User: The target is a bacterial antitoxin: MGYYKTIEGKKYDGELLDHAEKMTSGSGDGRISMADAEKLIKAVKDGDSYTDIEKDSVSYIRKNYKWTDAADEWFRAEVKKWAATK
The starting nanobody, numbered sequentially like the target: QVQLVETGGGLVQAGGSLRLSCAASGSVSSLNMMGWFRQAPGKEREFVATIRLVFGNTYYADSVKGRFTISRDNGKNMVYLQMHSLKPEDTAIYYCAAAERLGGGGADNYDYWGQGTQVTVSS

A model of the two together, with the target as the first chain:
């Protein structure tokens, strides 16, 4: 059984959401940086498939967390390339 | 649009306690985090505490950790800052802030701001 977090009855990848929370935590100016985006893409690719729960989690993180502009642009392109291979 | 109104400021002796309240109104369902900042005369506004509204995670500036507690009442769109063991260096205008997207404690990560409430701690 996988590790999930539930928001309004919908399941999300708990590890991906925990990564995003840690990357934006604390008293600093924390946004998802380029280095953070690289860690997130590795976590998305860690399985052999791009599951619906992973897709929903990526969408949630992109919508609800702050990113640097470079990281947002790079991550979006990487996810698109990954999805095209499946 | 979100409006934030702080209450609960005042004069207190060192070692004392105060509880600040922040009432949010307007498009409050879009908020993901709320927090407290403070600004002493001649200093930059500094982060005090924040709470994530979905999962309830809290984060504190090192200078207030263990003395201040942030909490929420989502049913009433209220966020609170309970302050204990107050020191003269806690004297400042305290601002409530809110944001639609989650980020760190930097002021630039917050979209909405209250007018502030004065806290004065006498020695």

Advisor: All structures and outcomes here come from computational prediction, not from measurement.

User: If the starting nanobody acquires G105N+D111L, which way would binding move?

Advisor: Sharply downward, by prediction. In the binder's CDR3, Gly105 makes backbone hydrogen bonds with target Gly26 and Gly28, while Asp111 grazes target Lys66. The variant has no reliable placement on the target, so neither change can be singled out.

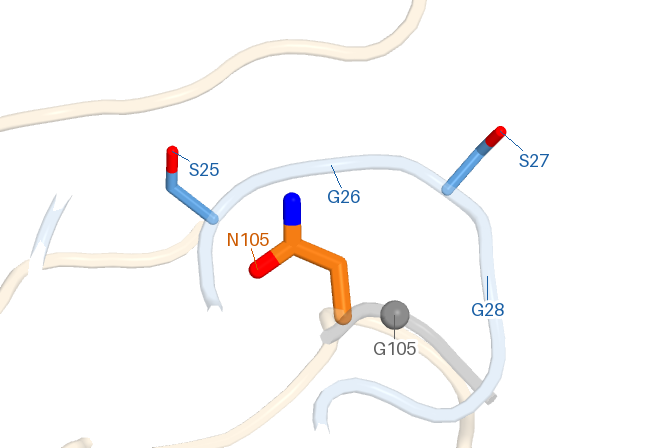
G105N near target Ser25 to Gly28, with old side chains gray, new ones orange and target residues blue. In every panel, a dashed line is a polar contact in that particular model; the discussion ignores those that don't recur across predictions.

User: Rank L102F+G104Q against the parent, the best design so far.

Advisor: The parent is predicted to bind far more strongly. Its Leu102 pairs backbones with target Asn64 and Lys66 and rests on Tyr65, while its Gly104 bonds to the backbone of target Thr24 and Gly30. Both side chains grow, but the modelled complex is too uncertain to show what they do.

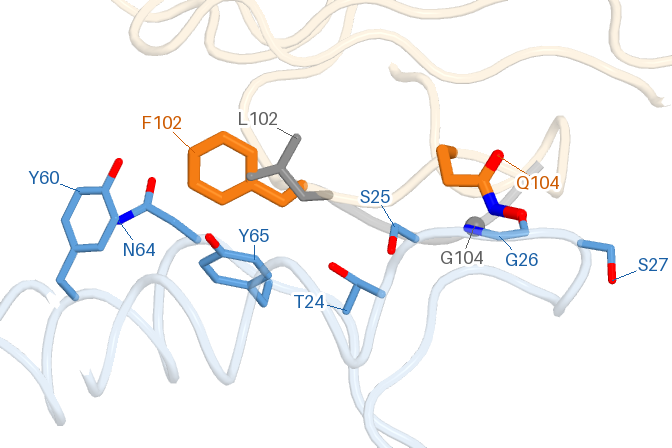
L102F+G104Q near target Thr24, Asn64 and Tyr65.

User: Is the R101K+L102F+G105N version a better binder than the parent?

Advisor: Yes, it is predicted to be, and it becomes the parent. Lys101 lies against target Asn64, Tyr65 and Lys66 as arginine did, without the hydrogen bonds. Phe102 keeps the backbone pairing and packs against target Asn64 as well as Tyr65. Asn105 gives up glycine's bonds, while binder Asn57 gains one to target Glu21. The broader ring may help, though no change is isolated. Both L102F and G105N appeared in losing variants, so context matters.

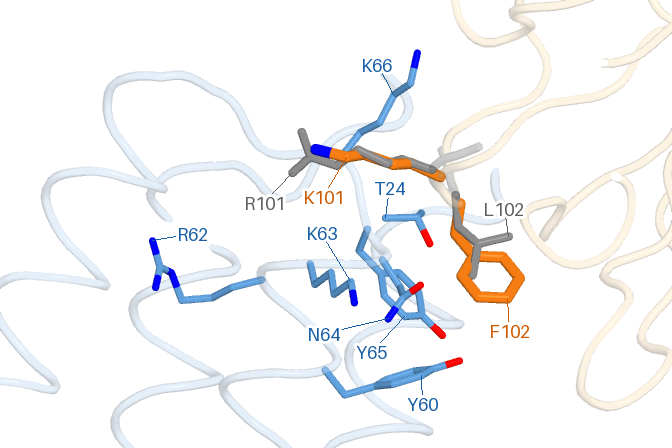
R101K+L102F beside target Asn64, Tyr65 and Lys66.

User: Suppose the parent takes on E100V+F102P+N105G. Where does binding go?

Advisor: Far down, the predictions say. Binder position 100 makes no lasting contact either way, and Gly105 regains a backbone bond to target Gly26. Pro102 still touches target Tyr65 but loses the pairing with Asn64 and Lys66. Proline has no amide hydrogen to donate, a plausible cause. Binder Asn32 and Tyr59 also lose hydrogen bonds.

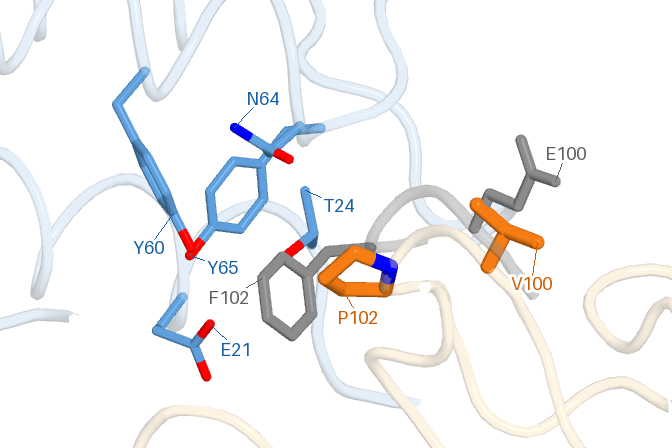
E100V+F102P with target Tyr60, Asn64 and Tyr65.

User: Which binds more strongly, N32D+R52Y+D108L or the parent?

Advisor: The parent, by a wide computed margin. Its Arg52, in CDR2, forms a salt bridge with target Glu21 and hydrogen bonds with Thr24. Its Asn32, in CDR1, bonds to target Asn64, and its Asp108 only brushes Lys66. No dependable complex emerges for the variant, but tyrosine cannot supply that salt bridge.

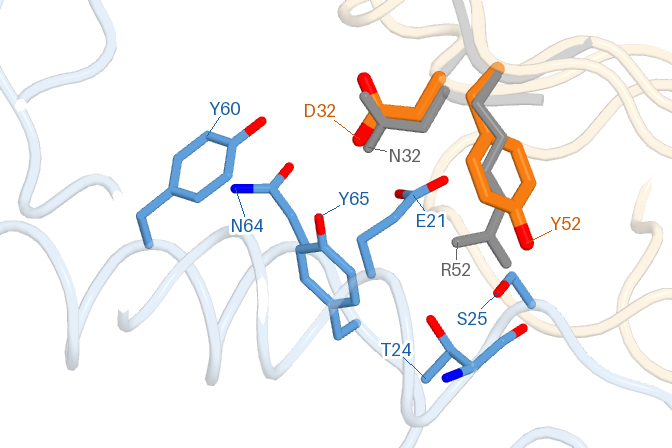
N32D+R52Y laid onto the parent's pose, near target Glu21, Thr24 and Asn64.

User: Does R52M+F102V+G103S make a better binder?

Advisor: No, a much poorer one in the prediction. Met52 hardly reaches target Glu21, and arginine's salt bridge and hydrogen bonds are gone. Val102 keeps the backbone pairing but stops packing against target Asn64. Ser103 settles against target Lys66, which glycine only skimmed. Losing the charge pair is a likely contributor.

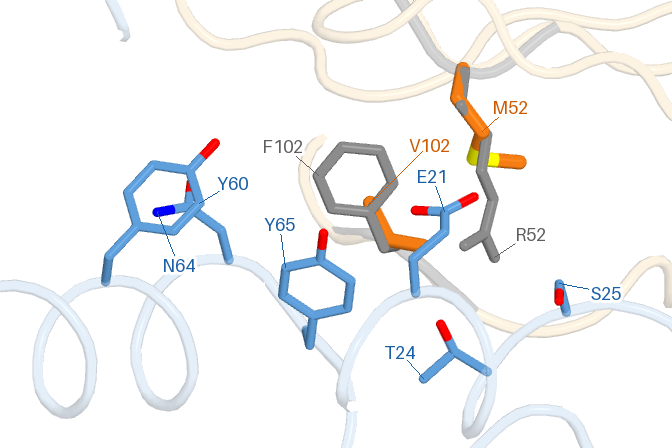
R52M+F102V near target Glu21, Thr24, Asn64 and Tyr65.

User: With V54Y+N57H+F102I, which direction would binding take?

Advisor: Steeply downward, most likely. Tyr54 keeps valine's contact with target Ile7 and adds a hydrogen bond to Glu8, and His57 bonds to target Glu21 as asparagine did. Ile102 loses the packing on target Asn64, and binder Gly104 loses its bond to Thr24. These modest shifts do not fully explain the drop.

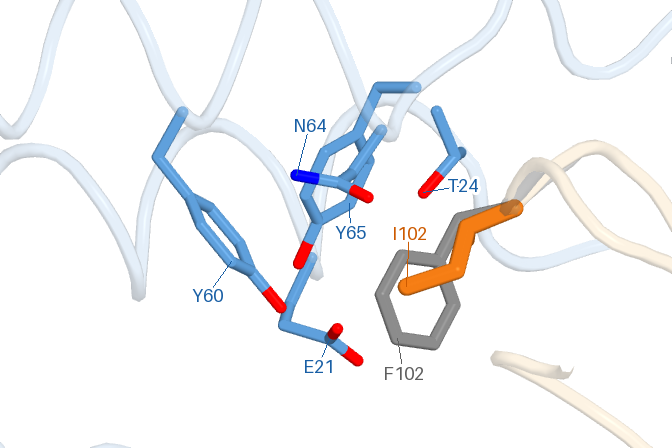
F102I beside target Asn64 and Tyr65.

User: How does N32R+R52Y rank against the parent?

Advisor: The parent is expected to bind much more strongly. Arg32 preserves the hydrogen bond to target Asn64 and adds packing there. Tyr52 lies against target Glu21 and Ser25, without the salt bridge or the bonds to Thr24. This suggests that bulk cannot stand in for arginine's charge and hydrogen bond donors.

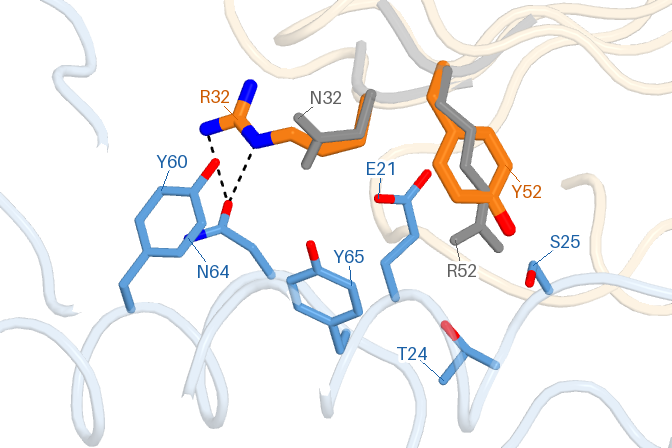
N32R+R52Y near target Glu21, Thr24 and Asn64.

User: Is F55L+K101V a better binder than the parent?

Advisor: No, it is modelled as far poorer. The parent's Phe55 covers a largely nonpolar patch of target Lys5, Ile7 and Leu17, and its Lys101 stretches along target Asn64 to Lys66. Both replacements are shorter, but without a credible bound structure the cause stays open.

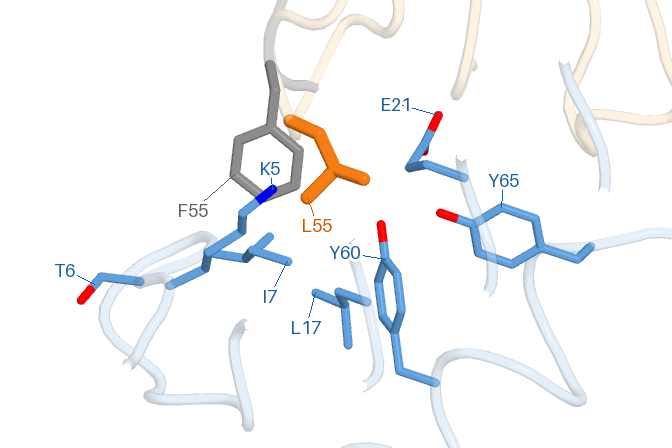
F55L near target Lys5, Ile7 and Leu17.

User: What would F55Q+F102I+G103D do to binding?

Advisor: Lower it greatly, by prediction. The binder loses the rings that rest on target Ile7 and Tyr65, and gains a charge where Gly103 lightly touched target Thr24, Gly30 and Lys66. The variant finds no convincing pose, so any of these could be responsible.

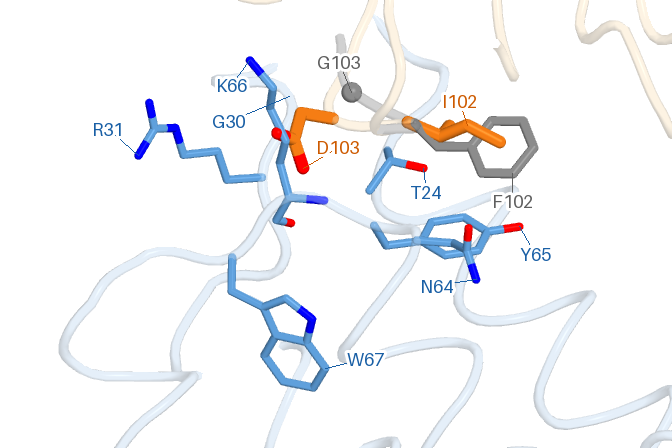
F102I+G103D laid onto the parent's pose, near target Gly30, Tyr65 and Lys66.

User: Rank F55L+G104Q against the parent.

Advisor: The variant appears stronger in the predictions and is the new parent. Leu55 only grazes target Lys5 to Ile7, making less contact than phenylalanine. Gln104 loses glycine's backbone bond to target Thr24 but keeps the one to Gly30, adds a side-chain bond there, and packs along Thr24, Gly26, Gly28 and Gly30. Binder Asn105 now bonds to target Ser25 and Gly26. A glycine-rich loop leaves its backbone accessible to amide side chains, which may explain the gain. Each change lost earlier in different company.

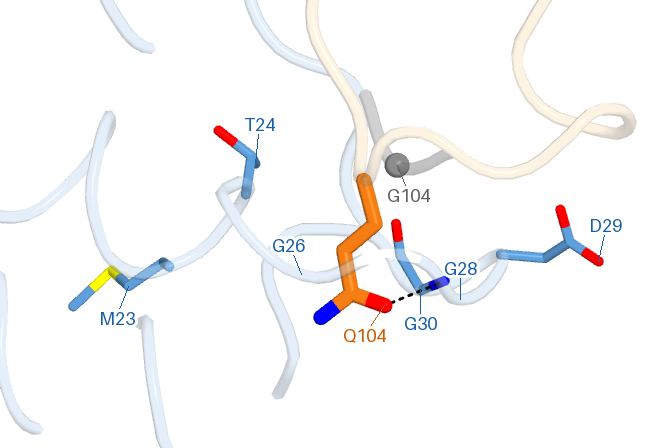
G104Q beside the target stretch from Thr24 to Gly30.

User: Would K101P+F102N+G106S be a better binder?

Advisor: No, it is computed to be much poorer, with no trustworthy pose. The parent's Lys101 and Phe102 hold target Asn64 to Lys66, and its Gly106 pairs backbones with target Ser27 and Gly28. Shrinking the first two and restricting the flexible third could disturb both contacts.

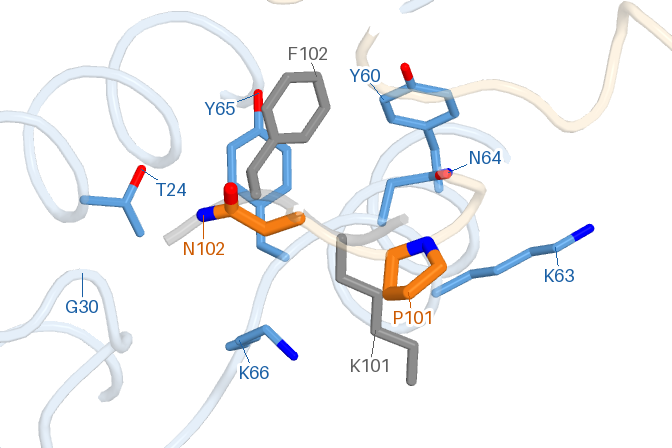
K101P+F102N beside target Asn64, Tyr65 and Lys66.

User: If the parent acquires L55P+G106H+D111S, where does binding move?

Advisor: A long way down, most likely. Leu55 has little contact to lose, but histidine adds bulk where Gly106 meets the target loop, and serine removes the salt bridge Asp111 now makes with target Lys66. These are only suspects, since the variant's placement is uncertain.

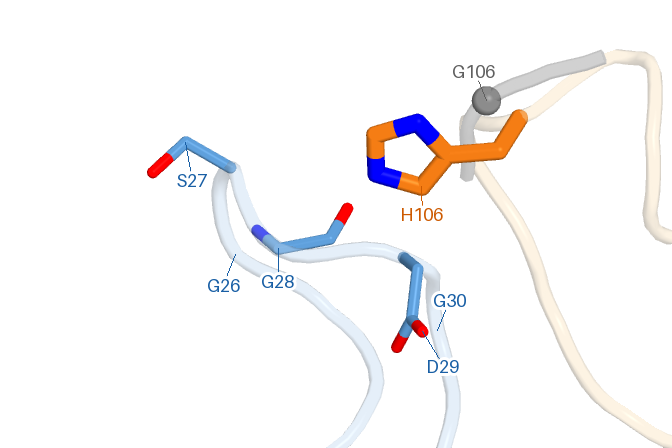
G106H near target Ser27, Gly28 and Asp29.

User: Which is stronger, K101F+N105G or the parent?

Advisor: The parent, with a large predicted lead. A rigid ring replaces the flexible Lys101 along target Asn64 to Lys66, and glycine removes the Asn105 side chain that bonds to the backbone of target Ser25 and Gly26. No reliable structure shows which matters more.

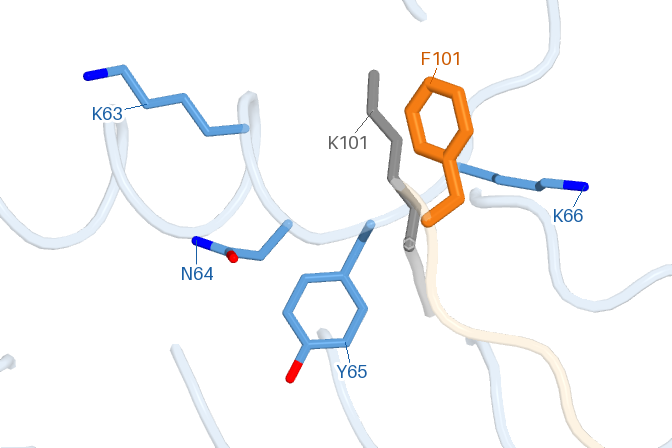
K101F beside target Lys63 to Lys66.

User: Is V28T+V54P+Y110F a better binder than the parent?

Advisor: Yes, by prediction, and it becomes the parent. Binder position 28 still has no stable contact, Pro54 rests on target Ile7 as valine did, and Phe110 skims target Lys66 as tyrosine did. Binder Gln104 gains a bond to target Gly28, while Arg52 packs less on Thr24. The contacts explain little here, though proline might steady CDR2.

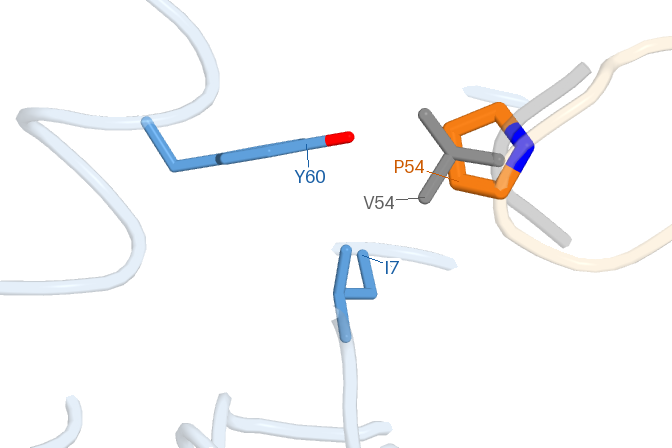
V54P with target Ile7 and Tyr60.

User: Which way would Y59H+F102I+G103V push binding?

Advisor: Strongly downward, according to the predictions. His59 keeps tyrosine's hydrogen bond to target Glu21 but not its packing there. Ile102 trades packing on target Asn64 for Thr24, and Val103 presses against target Arg31 and Lys66. Binder Asn57, Gln104 and Ala107 each lose a hydrogen bond while others form, so the added bulk may shift CDR3.

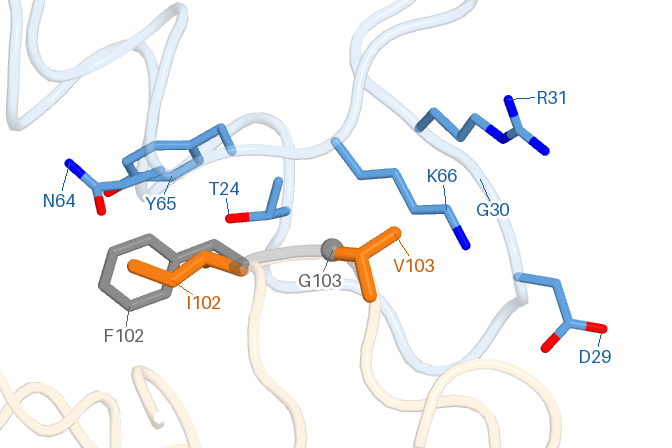
F102I+G103V near target Thr24, Arg31, Tyr65 and Lys66.

User: Which design comes out best overall?

Advisor: The one carrying V28T+V54P+F55L+R101K+L102F+G104Q+G105N+Y110F, which has a confidently modelled interface and is predicted to bind far better than the start.
Its sequence: QVQLVETGGGLVQAGGSLRLSCAASGSTSSLNMMGWFRQAPGKEREFVATIRLPLGNTYYADSVKGRFTISRDNGKNMVYLQMHSLKPEDTAIYYCAAAEKFGQNGADNFDYWGQGTQVTVSS

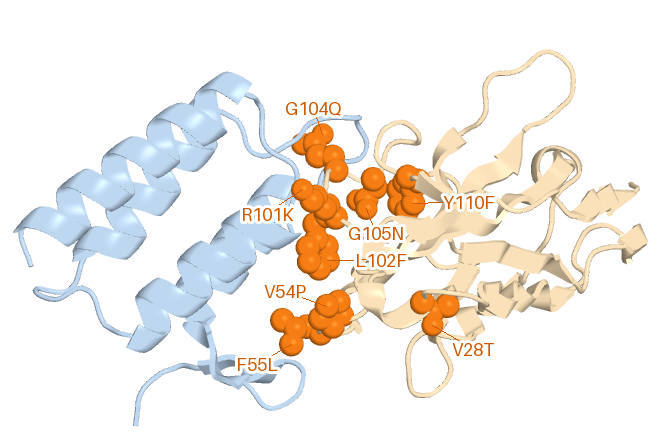
The final complex, with the target pale blue, the binder pale orange and side chains that differ from the start as orange spheres.

User: What does this target want from a binder?

Advisor: Changes always came in groups, so single-position preferences are inferences. At target Glu21 and Thr24, the predictions favor a positive hydrogen bond donor, binder Arg52, supported by Asn57 and Tyr59. Along target Asn64 to Lys66, they favor a long, flexible basic residue at binder 101 and phenylalanine at 102 with its backbone paired, plus Asn32 bonding to Asn64 and Asp111 countering the charge of Lys66.

For the target's Ser25 to Gly30 loop, they favor amides at binder 104 and 105, flanked by glycines at 103 and 106. Near target Ile7, modest nonpolar residues at binder 54 and 55 suffice.

The predictions argue against uncharged replacements for Arg52, proline or small or beta-branched residues at 102, valine, proline or phenylalanine at 101, added side chains at 103 or 106, and removing the charge at 111.